# Mutations in an antibody Fv against a TfoX N-terminal domain-containing protein

The target was a TfoX N-terminal domain-containing protein from the Bacteroidota/Chlorobiota group.

Target sequence: MNALNKYNEAGESIEGAVSSNFFGKPCFKYNGKAFLSFFQEQMVFKLTNPEIHKEAMSLTGTKLFDPSGKNRPMKQWVQIPSEYSEKLIYFAEKAKEL

Starting heavy (HC) and light (LC) chains, each numbered sequentially: VH: QVQLLESGAELARPGASVKLSCKASGYTFRKYRIQWVRQRPGQGLEWIGAIDPRIGETRYSQKFKGKATLTADTSSSTASMQLSSLASEDSAVYYCARKHARIDYWGQGTSVTVSS VL: DIQMTQSPSSLSASLGGKVTITCKANQDILNLLAWYQHKPGKGPRLLIYYADNLQSGISSRFSGSGSGRDYSFSISNLEPEDAATYYCLQSYLDPYTFGGGTKLEIK

In silico complex, binder last:
Amino acid sequence: MNALNKYNEAGESIEGAVSSNFFGKPCFKYNGKAFLSFFQEQMVFKLTNPEIHKEAMSLTGTKLFDPSGKNRPMKQWVQIPSEYSEKLIYFAEKAKEL
Amino acid sequence: QVQLLESGAELARPGASVKLSCKASGYTFRKYRIQWVRQRPGQGLEWIGAIDPRIGETRYSQKFKGKATLTADTSSSTASMQLSSLASEDSAVYYCARKHARIDYWGQGTSVTVSS
Amino acid sequence: DIQMTQSPSSLSASLGGKVTITCKANQDILNLLAWYQHKPGKGPRLLIYYADNLQSGISSRFSGSGSGRDYSFSISNLEPEDAATYYCLQSYLDPYTFGGGTKLEIK
């Protein structure tokens, strides 16, 4: 399954999530707030819980989301490589739990 | 087995209201949003809206705001759609369907006929 | 609203043959595209989801492909039971929208 389909499967499986967009970029929203997005073939998660954030950042290849590429990362948004497919739904569930 | 059983055919006069029901069985009702779709005679399928039975949250196609009202009762595993101010254009077959990651099971449809 | 242009509106094909139906969206729908079979008196049946994933219990004679705005659906080795109307559906953004449908007759 390609990265986009993994993203859609993860987001669509989350109870209460709705497919949406934010300034032309795809996202999933829970209670009107974006918690999951897709960038450059990788999933991006809003992780506000510090323990979950630390857990995600411990995965090799994971980085803070920096859509501009100018070293101005969005501190709550974590970009996780698609090879961690078994963990993607777990982090999507944690992301919706603000 | 998953089943969505829709209520029986309705015959109504212009200006009346009808309430269609969709009774779910064979799965955990609250885990799936219920979609409502119509098909007018000789026409294709149109999405009306959806309800999340867990919290009662609804989404509507703009065309059906004010026409359709979606409710759900988790204690009876039943989703309902009320159609108000019926006109001849509302004569159609109405389907309910469930969605988690995908819309995978549908009811058999309820025929609504509005005649003067 | 996302418009789904489905082609053709009708077609006729022989047993054992193959048909292809297309849907074009007026914007990217990120593979959130499904294909349904609809027969009179019954609810639609899901065949393909996420553009190219076969639903459980559906024959591999049905297939889907495409991305972005352009999607295709095919039925190979046509059987009499394939006579039906077929629809694509996008679920990327509200309102969900269907293609106009394709009525398939088996001759």
């Amino acid at each position: 399954m390609n990265a986009l389909n993994k993203y859609n499967e993860a987001g669509e499986s989350i109870e209460g999530a709705v497919s949406s967009n934010f300034f032309g970029k795809p996202c999933f929203k829970y209670n009107g707030k974006a918690f999951l997005s897709f960038f450059q073939e990788q999933m991006v998660f809003k992780l506000t819980n510090p323990e979950i954030h630390k857990e995600a950042m411990s995965l090799t290849g994971t980085k803070l989301f920096d859509p501009s590429g100018k070293n101005r990362p969005m501190k709550q948004w974590v970009q996780i490589p698609s090879e961690y497919s078994e963990k993607l739904i777990y982090f999507a569930e944690k992301a919706k739990e603000l | 087995q998953v089943q969505l059983l829709e209520s029986g055919a309705e015959l109504a006069r212009p200006g009346a209201s009808v309430k269609l029901s969709c009774k779910a069985s064979g799965y955990t009702f609250r885990k799936y949003r219920i979609q409502w779709v119509r098909q007018r005679p000789g026409q294709g399928l149109e999405w009306i809206g959806a309800i999340d039975p867990r919290i009662g949250e609804t989404r509507y196609s703009q065309k059906f705001k004010g026409k359709a009202t979606l409710t759900a009762d988790t204690s009876s595993s039943t989703a309902s759609m009320q159609l108000s101010s019926l006109a001849s254009e509302d004569s159609a077959v109405y389907y309910c369907a469930r969605k988690h990651a995908r819309i995978d099971y549908w009811g058999q449809g309820t025929s609504v006929t509005v005649s003067s | 609203d996302i418009q789904m242009t489905q082609s053709p509106s009708s077609l006729s094909a022989s047993l054992g043959g193959k048909v292809t139906i297309t849907c074009k969206a007026n914007q990217d729908i990120l593979n959130l595209l499904a294909w349904y079979q609809h027969k009179p008196g019954k609810g639609p049946r899901l065949l393909i989801y996420y553009a190219d994933n076969l639903q459980s219990g559906i024959s591999s004679r049905f297939s889907g492909s495409g991305s972005g705005r352009d999607y295709s659906f095919s039925i190979s080795n046509l059987e009499p039971e394939d006579a039906a109307t077929y629809y694509c559906l996008q679920s990327y953004l509200d309102p969900y929208t269907f293609g106009g449908g394709t009525k398939l007759e088996i001759k």

All structures and changes in binding were predicted by computation, and none was measured.

## Trial 1: HC arginine 54 to glycine, LC tyrosine 92 to histidine

Together, these mutations likely made a tighter binder than the starting design, by prediction. In CDR-L3, LC His92 kept the backbone hydrogen bond to target Ser19, added side-chain hydrogen bonds to Ser19 and Asn21, and packed against Ser20. In CDR-H2, glycine gave up a salt bridge to target Glu15, which now lay near the like-charged HC Asp52. The new strand contacts may have outweighed that cost, although neither mutation was tested alone. Both entered the working design.

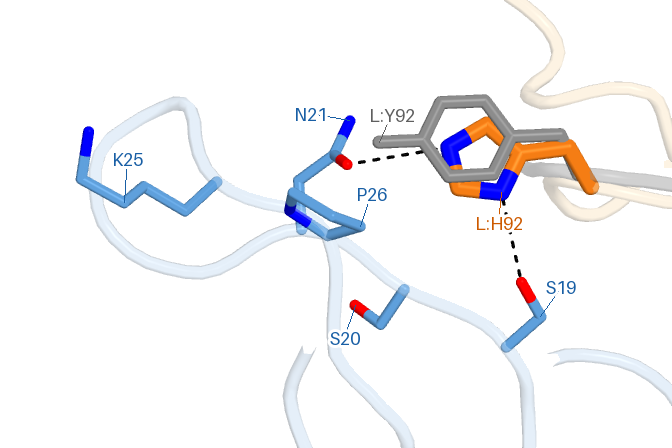
LC tyrosine 92 to histidine, with the old side chain gray, the new one orange, and target residues including Ser19, Ser20 and Asn21 blue. The close-ups each come from a single predicted structure, whose polar contacts are dashed; the discussion ignores those that don't recur across predictions.

## Trial 2: HC aspartate 52 to phenylalanine

With HC Phe52, predicted binding came out about equal to that of the working design. The ring removed a negative charge near target Glu15 and rested against Gly16 and Val18, but forfeited aspartate's hydrogen bond to the Gly16 backbone. These effects may have cancelled, and aspartate stayed.

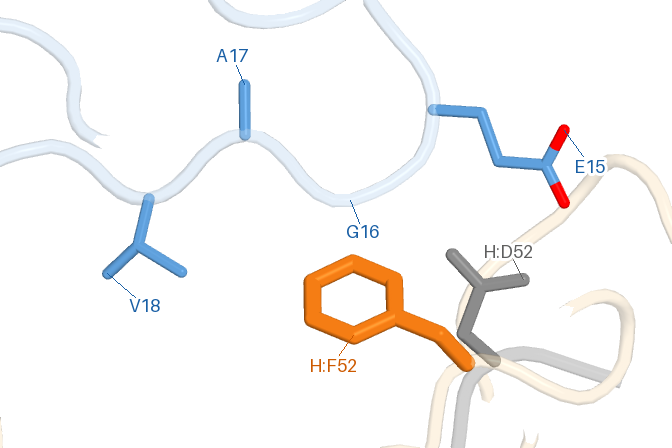
HC aspartate 52 to phenylalanine, beside target Glu15, Gly16 and Val18.

## Trial 3: LC tyrosine 50 to alanine

LC Ala50 was flagged for a large loss of predicted affinity. The CDR-L2 tyrosine had lain against target Asn5, Asn8 and Glu9, with its backbone hydrogen-bonded to Asn5. Alanine held no lasting contact, and LC His92 lost its bond to target Asn21. A methyl group was probably too small to cover this helical surface, and tyrosine was retained.

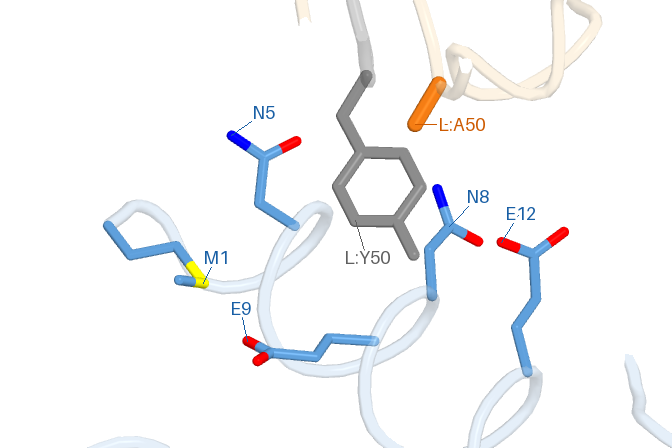
LC tyrosine 50 to alanine, with target Asn5, Asn8 and Glu9.

## Trial 4: LC aspartate 52 to asparagine, LC histidine 92 to leucine

The computed binding call for this pair was a large loss. LC Asp52 had only grazed target Asn5, whereas LC His92 had hydrogen-bonded to target Ser19 and Asn21. The mutant could not be placed reliably on the target, so contacts could not explain the loss or assign it to either mutation. Both were dropped.

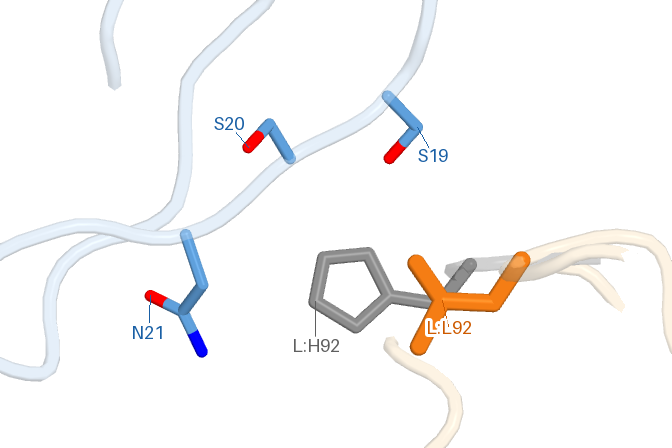
LC histidine 92 to leucine, near target Ser19, Ser20 and Asn21.

## Trial 5: LC leucine 32 to glutamine

LC Gln32 likely made the modelled binder looser than the working design. Like leucine, this CDR-L1 glutamine packed against target Asn8, and it added hydrogen bonds to Asn8 and Ser19. Elsewhere, HC Arg30 gained a salt bridge to target Glu15, while LC His92 lost its bond to target Asn21. The new bonds may not have repaid the cost of stripping water from an amide. Leucine stayed.

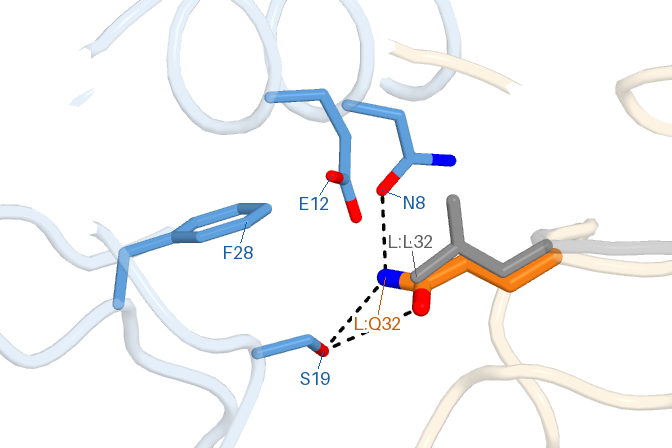
LC leucine 32 to glutamine, with target Asn8, Glu12 and Ser19.

## Trial 6: HC glycine 54 to alanine, LC leucine 93 to glutamate

With HC Ala54 and LC Glu93, predicted binding came out far weaker than for the working design. The glycine had scarcely reached target Glu15, and the leucine had packed against target Ser20. No dependable model of the mutant complex emerged, leaving the cause unresolved. Neither mutation was kept.

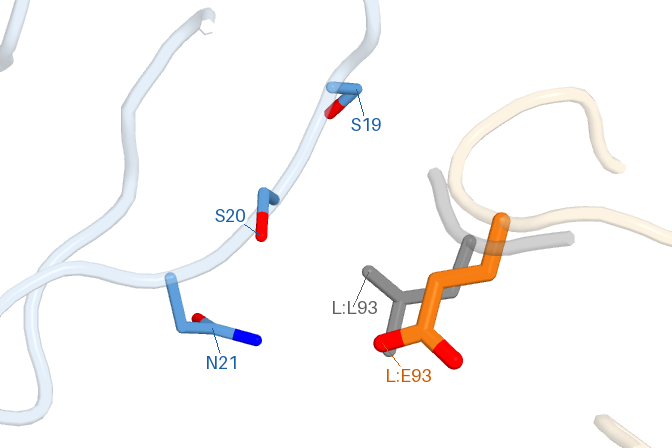
LC leucine 93 to glutamate, beside target Ser19, Ser20 and Asn21.

## Trial 7: HC glycine 54 to glutamate, HC arginine 102 to threonine

These two mutations drew a flag for a large predicted affinity loss. HC Glu54 brought a negative charge close to target Glu15, and HC His100 stopped packing against target Ser13. Neither residue at HC 102 made a stable contact. Both mutations made the binder more negative opposite an acidic site, so repulsion was plausible, but their shares could not be separated. Both were discarded.

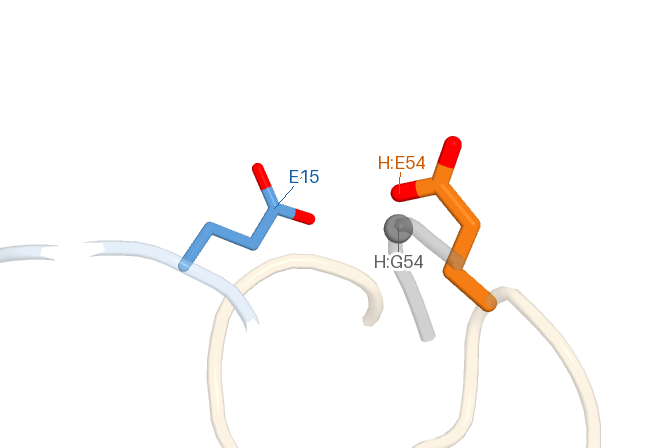
HC glycine 54 to glutamate, with target Glu15.

## Trial 8: HC arginine 59 to leucine, LC leucine 30 to isoleucine

The binding prediction for HC Leu59 with LC Ile30 was essentially no change. Isoleucine preserved leucine's packing against target Leu4 and Pro26 and its backbone hydrogen bond to Asn8, as suits a similar hydrophobic residue. HC Leu59 lost arginine's contact with target Val18, while LC Tyr50 gained a hydrogen bond to target Glu12. The working design was unchanged.

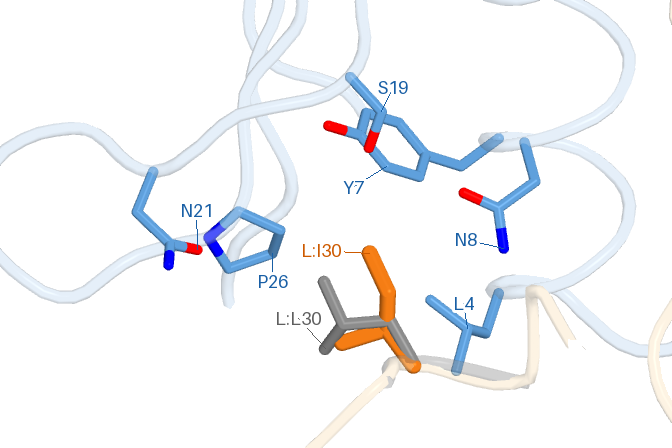
LC leucine 30 to isoleucine, near target Leu4, Asn8 and Pro26.

## Trial 9: HC alanine 101 to arginine

HC Arg101 was predicted to make the binder tighter than the working design. Alanine, in CDR-H3, had only brushed target Glu12 and Ser13. Arginine packed along both and reached target Glu9 to form a salt bridge, while HC Arg33 gained a hydrogen bond to the target Gly16 backbone. A long, positive side chain appeared to suit this acidic helix, and it was carried forward.

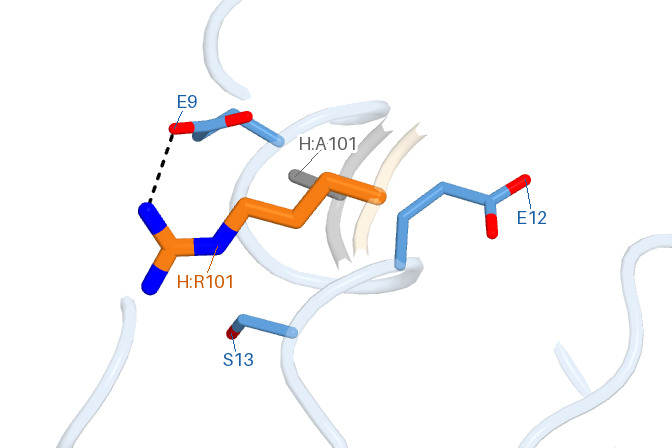
HC alanine 101 to arginine, with target Glu9, Glu12 and Ser13.

## Trial 10: LC serine 91 to valine

With LC Val91, computed binding came out much weaker than for the working design. Serine had made marginal contact with target Glu12 and Ser19, and valine with Ser19 alone. However, LC Tyr50 lost its packing against target Asn5, as did LC His92 against target Ser20. The branched side chain may have displaced its neighbours, since its own contacts explained little. Serine was retained.

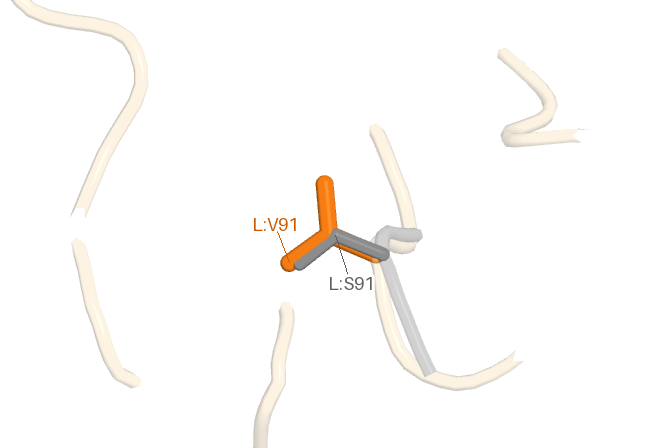
LC serine 91 to valine, with no target residue near enough to draw.

## Trial 11: LC asparagine 31 to leucine

The prediction flagged LC Leu31 as a possible affinity loss. Leucine still packed against target Leu4 but could not replace asparagine's hydrogen bond to Asn5. LC Tyr50 also lost packing against target Asn5 and Asn8, and LC His92 against target Ser20. The amide probably helped seat the light chain on the helix, and asparagine stayed.

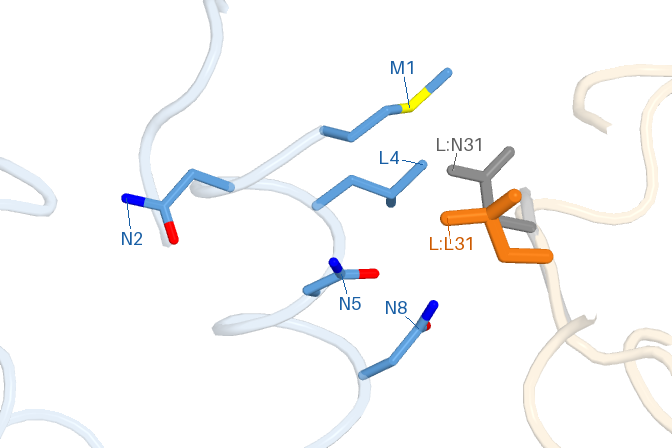
LC asparagine 31 to leucine, beside target Leu4, Asn5 and Asn8.

## Trial 12: LC leucine 30 to phenylalanine

The computed binding call for LC Phe30 was a gain. Its partners were unchanged, with packing against target Leu4 and Pro26 and a backbone hydrogen bond to Asn8, so no new contact explained the result. The broader ring may have covered this hydrophobic patch more fully than leucine or isoleucine. Phenylalanine joined the working design.

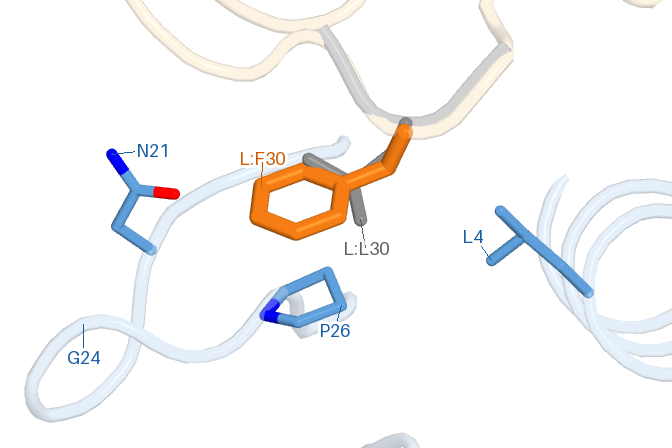
LC leucine 30 to phenylalanine, with target Leu4, Gly24 and Pro26.

## Trial 13: LC histidine 92 to leucine

LC Leu92 alone likely left the modelled binder neither tighter nor looser than the working design. Leucine lost histidine's side-chain hydrogen bonds but kept the backbone bond to target Ser19 and packed against Ser20 and Asn21. New hydrogen bonds from LC Gln27 to target Asn21 and from the LC Ser91 backbone to target Ser19 may have compensated. This suggested that the loss in trial 4 arose from LC Asn52 or the combination, although the working design had since changed. Histidine was retained.

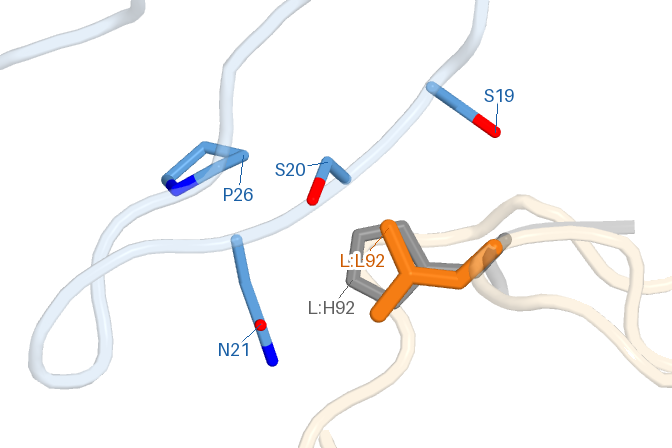
LC histidine 92 to leucine, with target Ser19, Ser20, Asn21 and Pro26.

## Trial 14: HC arginine 30 to glutamine, HC glycine 54 to serine

With HC Gln30 and HC Ser54, predicted binding came out about level with the working design. Serine hydrogen-bonded to target Glu15, but glutamine lost arginine's faint contact with that residue, and HC Ile55 no longer packed against it. The exchange around this loop seemed to balance, and neither mutation was adopted.

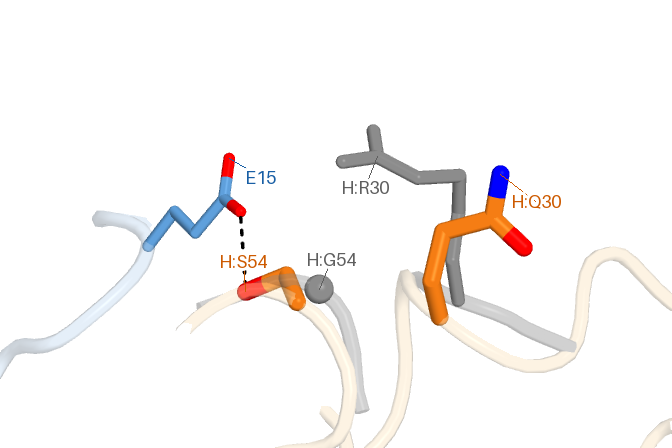
HC glycine 54 to serine and HC arginine 30 to glutamine, with target Glu15.

## Trial 15: HC arginine 33 to serine

HC Ser33 was flagged as possibly neutral for predicted affinity. The CDR-H1 arginine had hydrogen-bonded to the backbone of target Gly16 and Ala17 and packed against Gly16, whereas serine made no persistent contact. Those bonds perhaps offered little over bonds to water, but the contacts themselves did not explain the tolerance. Arginine stayed.

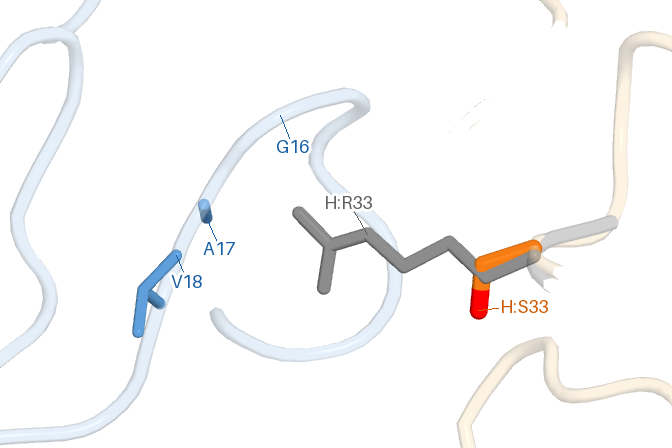
HC arginine 33 to serine, near target Gly16, Ala17 and Val18.

## Trial 16: LC leucine 32 to tyrosine

The binding prediction for LC Tyr32 was a large loss. Where leucine had only packed against target Asn8, tyrosine also hydrogen-bonded to it and reached Glu12 and Phe28. Meanwhile, HC Arg33 lost its bond to target Gly16, and HC Ile55 its packing against target Glu15. As with glutamine, a larger, more polar residue may have been costly to bury or shifted the fit. Leucine was kept.

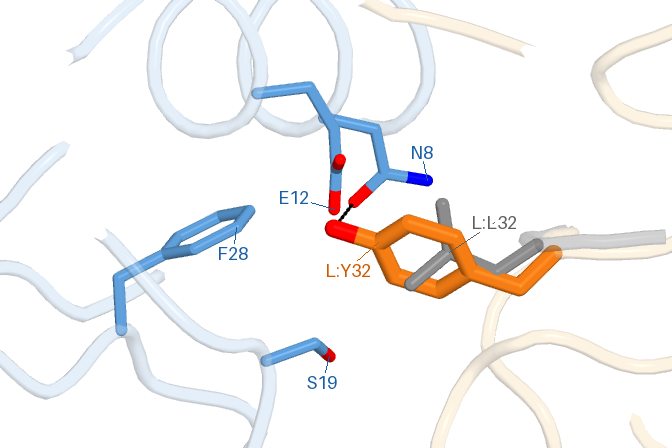
LC leucine 32 to tyrosine, with target Asn8, Glu12 and Phe28.

## The final design and its mutations

The best design, from trial 12, was predicted to bind far better than the start. It combined HC arginine 54 to glycine, HC alanine 101 to arginine, LC leucine 30 to phenylalanine and LC tyrosine 92 to histidine.

Final sequence: VH: QVQLLESGAELARPGASVKLSCKASGYTFRKYRIQWVRQRPGQGLEWIGAIDPGIGETRYSQKFKGKATLTADTSSSTASMQLSSLASEDSAVYYCARKHRRIDYWGQGTSVTVSS VL: DIQMTQSPSSLSASLGGKVTITCKANQDIFNLLAWYQHKPGKGPRLLIYYADNLQSGISSRFSGSGSGRDYSFSISNLEPEDAATYYCLQSHLDPYTFGGGTKLEIK

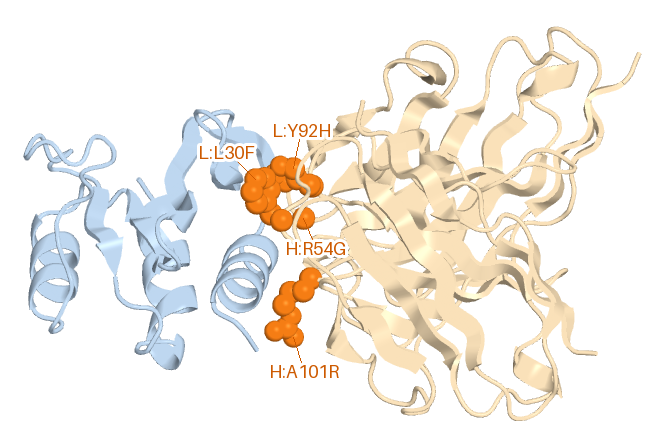
The final complex, with the target pale blue, the binder pale orange, and side chains that differ from the start as orange spheres.

The predictions favored a binder anchored on the target's helical face. They preferred an aromatic LC 30 against target Leu4 and Pro26, a hydrogen-bonding LC Asn31 at target Asn5, a nonpolar LC Leu32 at target Asn8, the LC Tyr50 ring along the helix, and a long, positive HC 101 at target Glu9. Beside the target's strand, LC 92 accepted histidine or leucine, while HC contacts with target Glu15 through Val18 were more dispensable.

The predictions disfavored trimming LC 50, placing valine at LC 91, removing the LC 31 amide, and putting larger polar residues at LC 32, even when these added contacts. They also argued for keeping LC Asp52 and avoiding added negative charge, although that evidence came only from paired mutations.